# Minibinder designs against the cfoA ketoreductase domain

The target is the ketoreductase (KR) domain of chalcone synthase cfoA from Aspergillus candidus.

Target sequence: GTVLITGGTGGLGAMLSRDIVHAHGAKSLLLVSRSGIEATGARELYDELRSANAAVRVEACDVSDRAQLAALLDNHNHHQYPPITTVIHCAGVVSDAFLGSQTPERVSSVLRPKVDAAWNLHDLVPDTVRSFVLFSSYVSVLGNEGQAAYSAGNAFLDALARFRVARGLPALSLAWGPWA

Starting binder sequence: MEELKKFAEELLDKLIDEGKTEDEVIELYKKRLPEIKKLSKKDVSELLVHFFEYFLIQVEEKGYTKEQIHSAVNVLLRMAEALP

Computed backbone of the complex, before any changes:
Amino acid sequence: GTVLITGGTGGLGAMLSRDIVHAHGAKSLLLVSRSGIEATGARELYDELRSANAAVRVEACDVSDRAQLAALLDNHNHHQYPPITTVIHCAGVVSDAFLGSQTPERVSSVLRPKVDAAWNLHDLVPDTVRSFVLFSSYVSVLGNEGQAAYSAGNAFLDALARFRVARGLPALSLAWGPWA
Amino acid sequence: MEELKKFAEELLDKLIDEGKTEDEVIELYKKRLPEIKKLSKKDVSELLVHFFEYFLIQVEEKGYTKEQIHSAVNVLLRMAEALP
Repeated sequence: GTVLITGGTGGLGAMLSRDIVHAHGAKSLLLVSRSGIEATGARELYDELRSANAAVRVEACDVSDRAQLAALLDNHNHHQYPPITTVIHCAGVVSDAFLGSQTPERVSSVLRPKVDAAWNLHDLVPDTVRSFVLFSSYVSVLGNEGQAAYSAGNAFLDALARFRVARGLPALSLAWGPWA
Repeated sequence: MEELKKFAEELLDKLIDEGKTEDEVIELYKKRLPEIKKLSKKDVSELLVHFFEYFLIQVEEKGYTKEQIHSAVNVLLRMAEALP
């Protein structure tokens, strides 16, 4: 089936897409990011994965926007690509916008898109999905507000994974980082 | 811990069902904060996860609005900010 990777054109998502193609023989990938193919390094990644004999699509989609995600998924079904069986959500990275900020509105504006993205994926992905992996990134140099936002974001993703499992749906929540 | 988990459930109920403001809920949270500060990092994380897990169950059962979801996220963040 198709592996959908949000945040797939850079950072962790790019690394994972290389690993699943090169080490695990994945044949169909849908990489999603806000800038899509125009994201830094996305064209090079696309060329690399195609050269490794994977059917790769790179799409611009703001996953926190429910209508954009719905349109992406409808287009996938309309073109009869292999069904989406794996979702890897890498766009759960905590923003560094919390450095030096204390206002509730600023904190909310950073966290809402990340919560909305994970919820939209949960709500809209098809029942063909048998693996649903949620990543958060580790940011080790943030101040107290950044660490709090990191903890809150991770708690939401962990809770969403537990919620899905309790309902018989696939889920795994992983904290990405070199340190414990 | 089970007592603190029930306390967290009560905070969400007050926010969503009883119409308390985010500030009012945080003031209630702060009353238990000295007790919560003594928990290990693992137990604090579990408490926060329990809060959101309970919230998601309520969303499914009651059909919360996007505003209610964001308000619960705001409260979670402020609860986490009050910890070391």

All structures and binding outcomes here are computed predictions, not experimental measurements.

## 1. Binder positions 56 and 73

With isoleucine in place of Leu56 and lysine in place of Val73, the design scores about level with the starting binder. Neither has a reliably predicted placement on the target, so contacts cannot explain the tie. The starting binder remains the current lead.

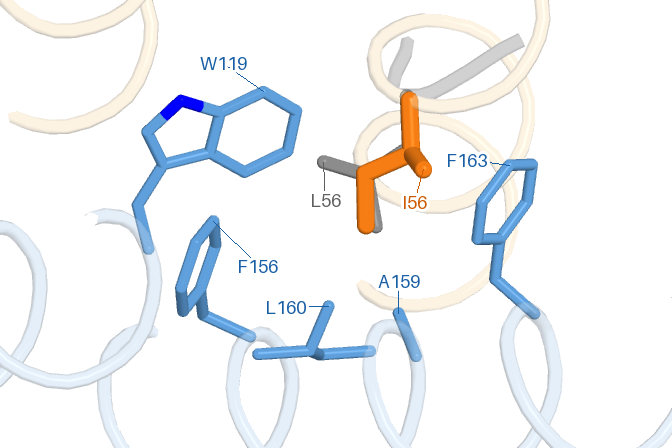
Isoleucine in place of Leu56, with the old side chain gray, the new one orange, and target Trp119, Phe156, Ala159, Leu160 and Phe163 blue. Only one of the repeated predictions is pictured each time, with dashes for its possible hydrogen bonds; the text follows the consensus of the predictions, so the two can differ.

## 2. Binder positions 70 and 77

Aspartate in place of His70 and methionine in place of Leu77 make no appreciable difference in silico. The binder's fourth helix gains a negative charge and a more flexible hydrophobic side chain, but its docking stays uncertain. Neither mutation is kept.

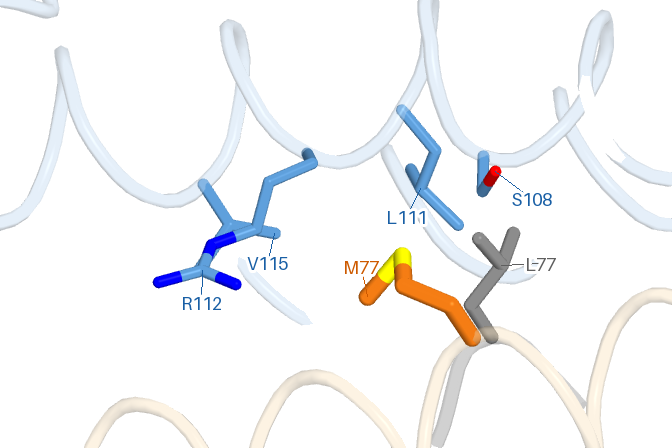
Methionine in place of Leu77 near target Ser108, Leu111, Arg112 and Val115, with the old binder overlaid on the new pose.

## 3. Binder position 49

Alanine in place of Val49 scores below the current lead and is dropped. Removing two methyl groups from the third helix may cost useful hydrophobic surface, though there are no dependable contacts to confirm this.

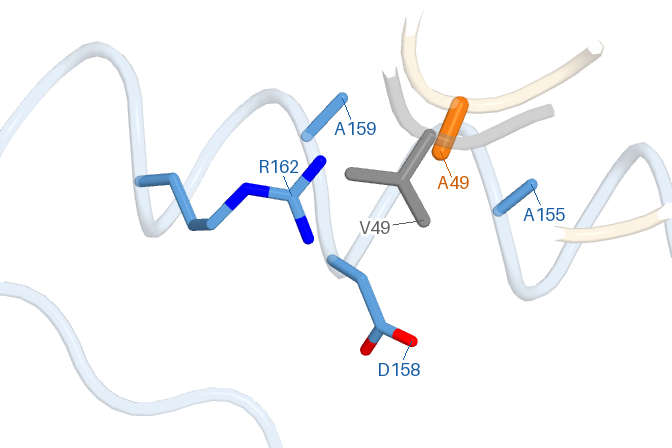
Alanine in place of Val49, with target Ala155, Asp158, Ala159 and Arg162.

## 4. Binder positions 52, 56 and 70

This design has methionine in place of Phe52, tryptophan in place of Leu56 and lysine in place of His70. It underperforms the current lead in silico and is set aside. The mutations move aromatic bulk one turn along the third helix and add positive charge to the fourth, but the complex is too uncertain to show which matters.

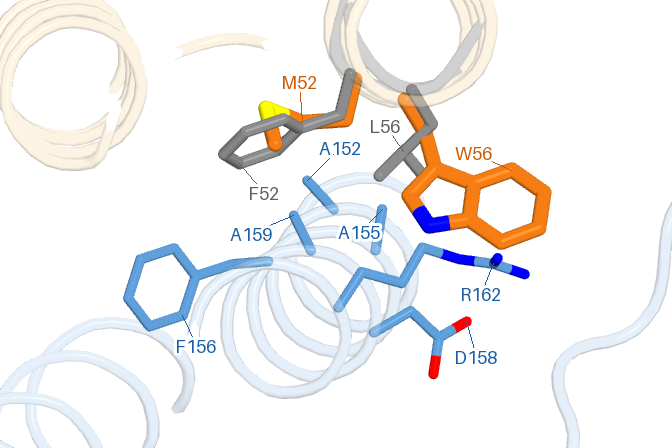
Tryptophan in place of Leu56 and methionine in place of Phe52 near target Ala155, Phe156, Ala159 and Arg162, with the old binder overlaid on the new pose.

## 5. Binder position 52

On its own, leucine in place of Phe52 scores below the current lead. Leucine is still hydrophobic, so the size or flat shape of the ring may be what is missed, although neither binder docks clearly enough to tell. Phenylalanine stays.

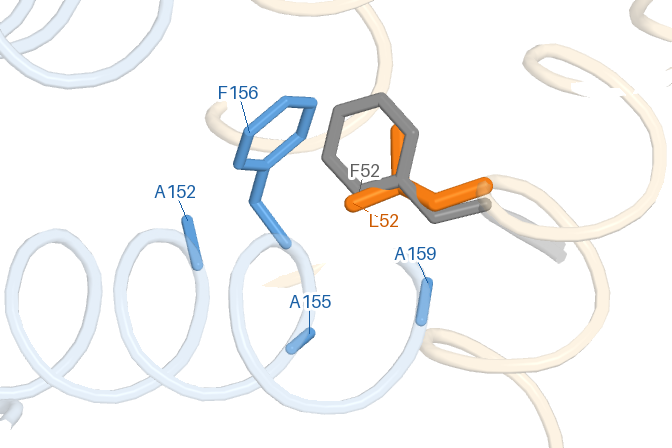
Leucine in place of Phe52, with target Ala152, Ala155, Phe156 and Ala159.

## 6. Binder positions 53, 57 and 77

Combining glutamine in place of Glu53, lysine in place of Ile57 and valine in place of Leu77 gives a design that underperforms the current lead in silico. The binder becomes more positive and less hydrophobic, with no trustworthy interface to explain the decline. The starting sequence still leads.

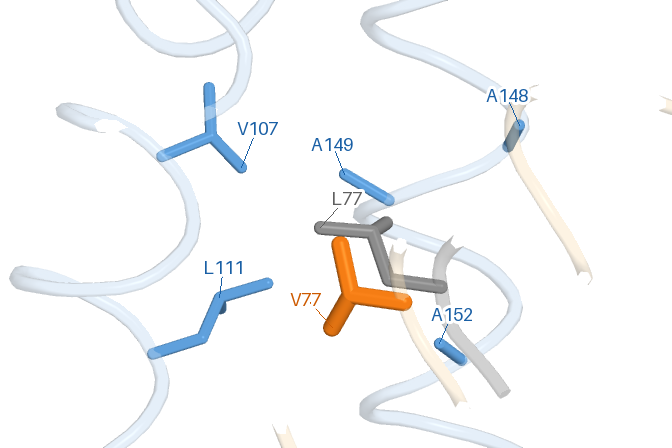
Valine in place of Leu77, with target Val107, Leu111, Ala148, Ala149 and Ala152.

## 7. Binder positions 45, 56 and 77

With tyrosine in place of Ser45, isoleucine in place of Leu56 and valine in place of Leu77, the design scores far above the current lead. It takes over, and all three mutations carry forward.

The binder now has a well-defined position on the target. Its Tyr45, on the third helix, lies against target Asn154, Ala155 and Asp158, hydrogen bonding to the backbone of the first two and to Asp158. Tyrosine offers a broad ring and holds its hydroxyl much farther out than serine can. Binder Ile56 sits in a hydrophobic patch formed by target Trp119, Phe156, Ala159, Leu160 and Phe163, while binder Val77 meets target Leu111.

Ile56 and Val77 appear in designs 1 and 6 without a gain, which makes Tyr45 a tempting explanation. Those designs carry other mutations, however, so the credit belongs to the combination.

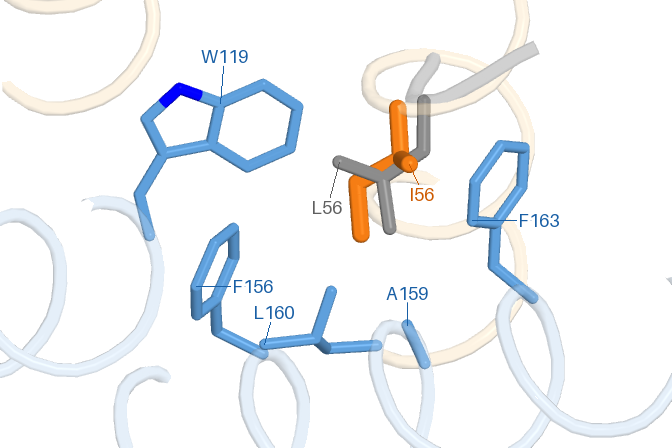
Isoleucine in place of Leu56, with target Trp119, Phe156, Ala159, Leu160 and Phe163.

## 8. Binder positions 53, 60 and 84

Leucine in place of Glu53, methionine in place of Glu60 and histidine in place of Pro84 together score far below the current lead and are discarded.

In the lead, binder Glu53 forms a salt bridge with target Arg162, and binder Glu60 rests against target Trp119 and Phe163. The binder's terminal Pro84 only grazes target Asn144. The mutant no longer docks in a defined way. Losing the charge pair is a plausible cause, but it is not tested separately.

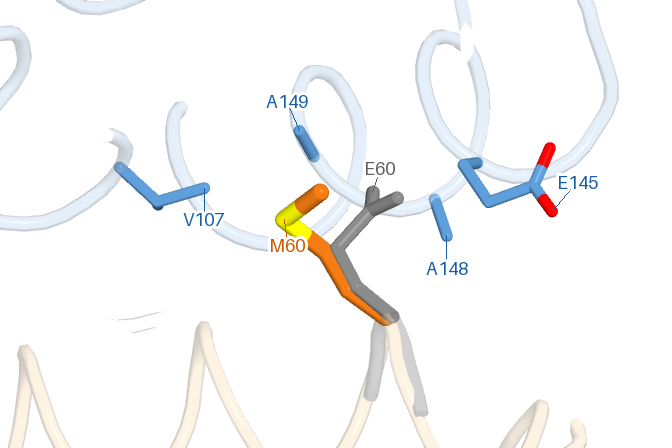
Methionine in place of Glu60 near target Val107, Glu145, Ala148 and Ala149, with the old binder overlaid on the new pose.

## 9. Binder position 70

Glutamate in place of His70 underperforms the current lead in silico, so histidine stays.

From the fourth helix, the histidine hydrogen bonds to both Arg112 and Asp116 of the target. Glutamate makes a salt bridge with the arginine but gives up the aspartate. Elsewhere, binder Tyr45 loses its bond to the backbone of target Ala155 and its packing against Asp158, and binder Val73 parts from target Leu111. Beside two opposite charges, a side chain that can both donate and accept hydrogen bonds probably fits better than an acid.

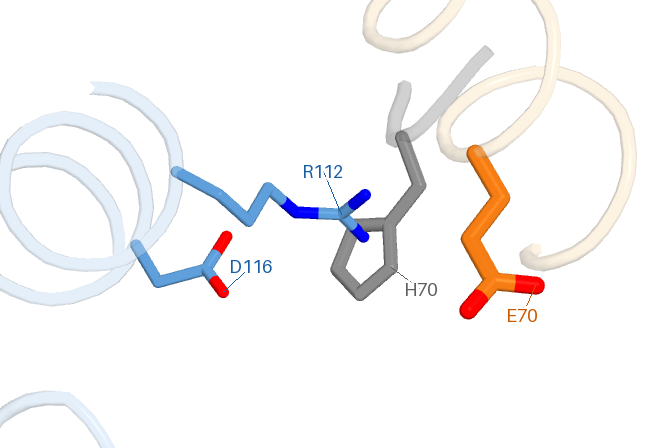
Glutamate in place of His70, with target Arg112 and Asp116.

## 10. Binder positions 49, 66 and 73

This design carries alanine in place of Val49, glutamate in place of Lys66 and histidine in place of Val73. It scores far below the current lead and is not kept.

In the lead, binder Val49 contacts target Ala155, Asp158, Ala159 and Arg162, and binder Val73 nestles against target Leu111, Arg112 and Val115. Binder Lys66 has no consistent partner. The mutant's placement is unreliable, perhaps because packing is disturbed on both contacting helices at once.

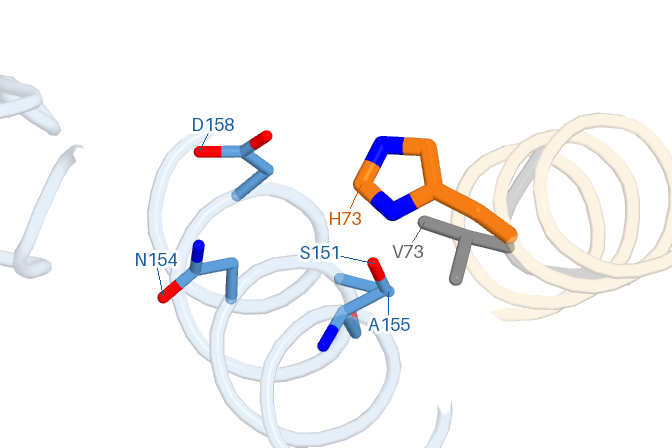
Histidine in place of Val73 near target Ser151, Asn154, Ala155 and Asp158, with the old binder overlaid on the new pose.

## 11. Binder positions 52, 56 and 60

With alanine in place of Phe52, glutamate in place of Ile56 and isoleucine in place of Glu60, the design underperforms in silico by a wide margin. The current lead stands.

Binder Phe52 covers target Ala152, Ala155 and Phe156 in the lead, while binder Ile56 and Glu60 both reach target Trp119 and Phe163. No clear binding mode survives the mutations. Putting a carboxylate into the hydrophobic patch around binder position 56 is likely costly, though the other changes may contribute.

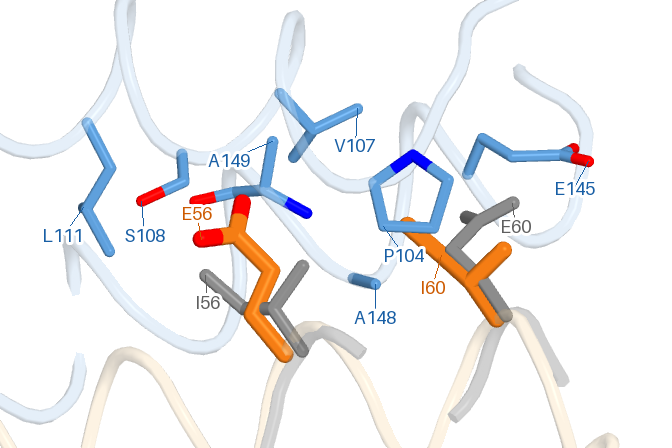
Glutamate in place of Ile56 and isoleucine in place of Glu60 near target Pro104, Val107, Leu111 and Ala148, with the old binder overlaid on the new pose.

## 12. Binder positions 53 and 73

Tryptophan in place of Glu53, paired with phenylalanine in place of Val73, scores far below the current lead. Both are dropped.

The first mutation removes the acid that pairs with target Arg162. The second puts a large ring where valine fits against target Leu111, Arg112 and Val115. The predicted docking becomes uncertain, which could reflect the lost salt bridge, crowding or both.

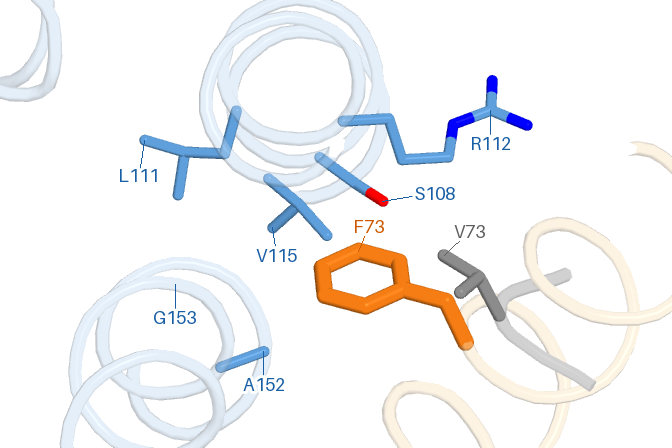
Phenylalanine in place of Val73, with target Ser108, Leu111, Arg112, Val115 and Ala152.

## 13. Binder position 73

As a single mutation, histidine in place of Val73 heavily underperforms the current lead in silico and is rejected.

Valine's fit against target Leu111, Arg112 and Val115 gives way to a poorly defined complex. This mutation alone could therefore account for design 10. Together with design 12, it suggests that the docked binder needs a compact, nonpolar side chain here. The tie with lysine in design 1 says little, since the starting binder has no settled placement to lose.

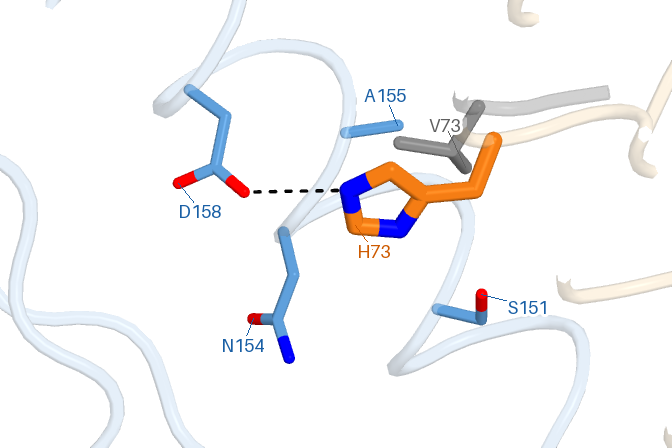
Histidine in place of Val73 near target Ser151, Asn154, Ala155 and Asp158, with the old binder overlaid on the new pose.

## 14. Binder position 81

Serine in place of Glu81 scores far above the current lead and is carried forward.

Near the end of the fourth helix, the glutamate only brushes target Pro104 and Glu145, and serine is just as lightly engaged with target Pro104 and Ala149. The larger changes lie elsewhere. Binder Lys66 gains a salt bridge with target Asp116, and binder His70 settles against that same aspartate. Binder Val77 shifts from target Leu111 to Pro104, while binder Tyr45 loses its packing against target Asp158.

One reading is that removing a negative charge near target Glu145 relieves repulsion and lets the helix seat better. Serine's own contacts do not explain so large a gain.

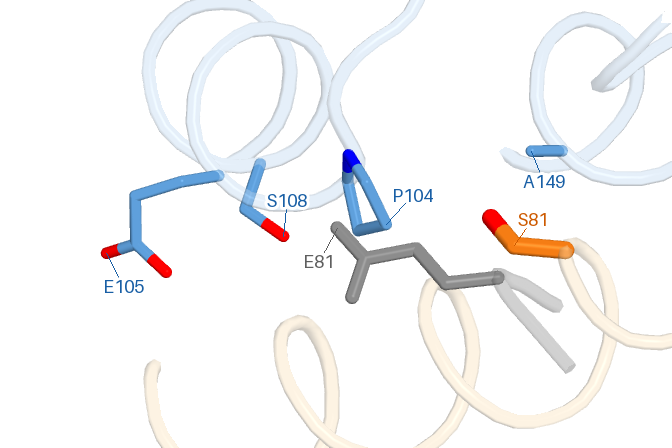
Serine in place of Glu81, with target Pro104, Glu105, Ser108 and Ala149.

## 15. Binder positions 52, 74 and 83

Alanine in place of Phe52, glutamate in place of Asn74 and methionine in place of Leu83 score slightly below the current lead. None is kept.

Alanine only skims target Ala155, Phe156 and Ala159, where the ring made close contact with Ala152, Ala155 and Phe156. Binder Glu74 turns a hydrogen bond with target Arg112 into a salt bridge, but sits near the like charge of target Glu105. Neither side chain at position 83 has a persistent partner.

Binder Lys41 and Tyr45 pick up target Trp179, while binder His70 and Val77 lose packing against target Asp116 and Pro104, respectively. These gains and losses may nearly cancel. The small decline also suggests that Ala52 alone does not explain design 11.

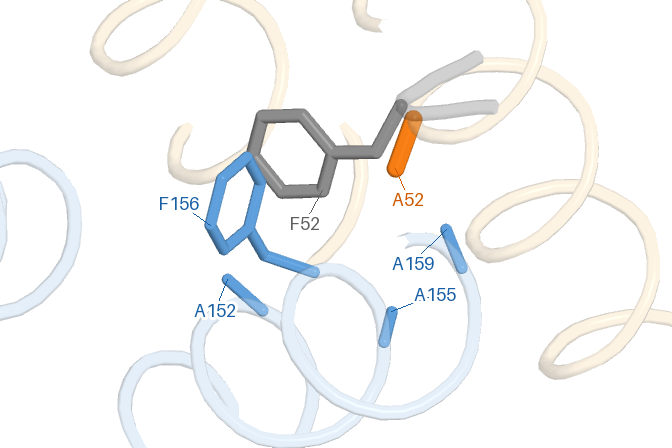
Alanine in place of Phe52, with target Ala152, Ala155, Phe156 and Ala159.

## 16. Binder positions 49 and 59

With leucine in place of Val49 and alanine in place of Val59, the design slightly outperforms the current lead in silico and replaces it.

Binder Leu49 keeps valine's contacts with target Asp158, Ala159 and Arg162 but leaves Ala155. Binder Ala59 still touches target Trp119. Binder Glu53 shifts its packing from target Arg162 to Ala159 while keeping its salt bridge, whereas binder Glu46 loses its own bridge to that arginine. The third helix may fit a little better overall, but neither mutation can be credited separately.

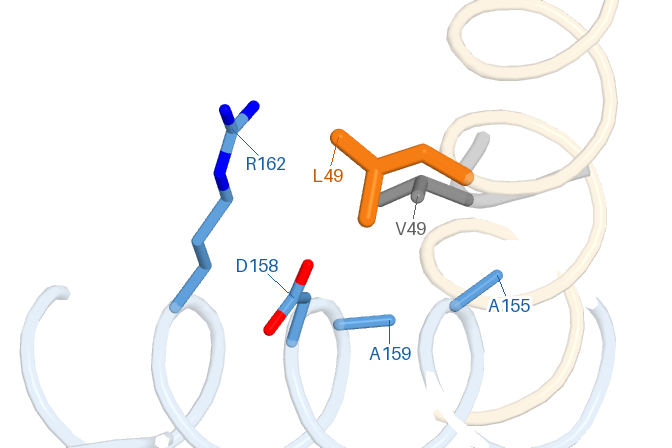
Leucine in place of Val49, with target Ala155, Asp158, Ala159 and Arg162.

## The resulting binder

Design 16 is the best overall and scores far above the starting binder. It carries Tyr45, Ile56 and Val77 from design 7, Ser81 from design 14, and its own Leu49 and Ala59.

Final binder sequence: MEELKKFAEELLDKLIDEGKTEDEVIELYKKRLPEIKKLSKKDVYELLLHFFEYFIIQAEEKGYTKEQIHSAVNVLVRMASALP

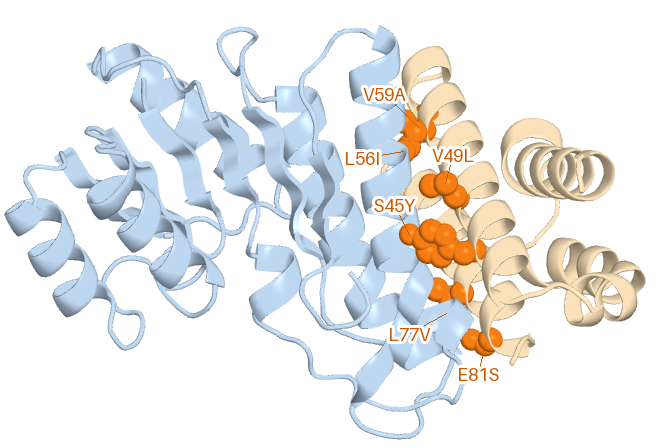
The whole final complex, with the target pale blue, the binder pale orange and the side chains that differ from the start as orange spheres.

## What the predictions favor

The predictions favor two binder helices laid across a largely hydrophobic, helical surface with charged edges. On the third helix, they favor tyrosine at 45 to hydrogen bond with target Asn154, Ala155 and Asp158, and an aliphatic side chain larger than alanine at 49. Phenylalanine at 52 and isoleucine at 56 cover the nonpolar patch around target Phe156, and glutamate at 53 pairs with target Arg162.

On the fourth helix, lysine at 66, histidine at 70 and asparagine at 74 provide polar partners for target Asp116 and Arg112. Compact valines at 73 and 77 suit the target stretch from Pro104 to Val115, and small, neutral serine is preferred at 81.

Single mutations argue against alanine at 49, leucine at 52, glutamate at 70 or 81, and histidine at 73. With less certainty, because the evidence comes from combined mutations, the predictions also disfavor a negative charge at 56, phenylalanine at 73 and loss of the acid at 53.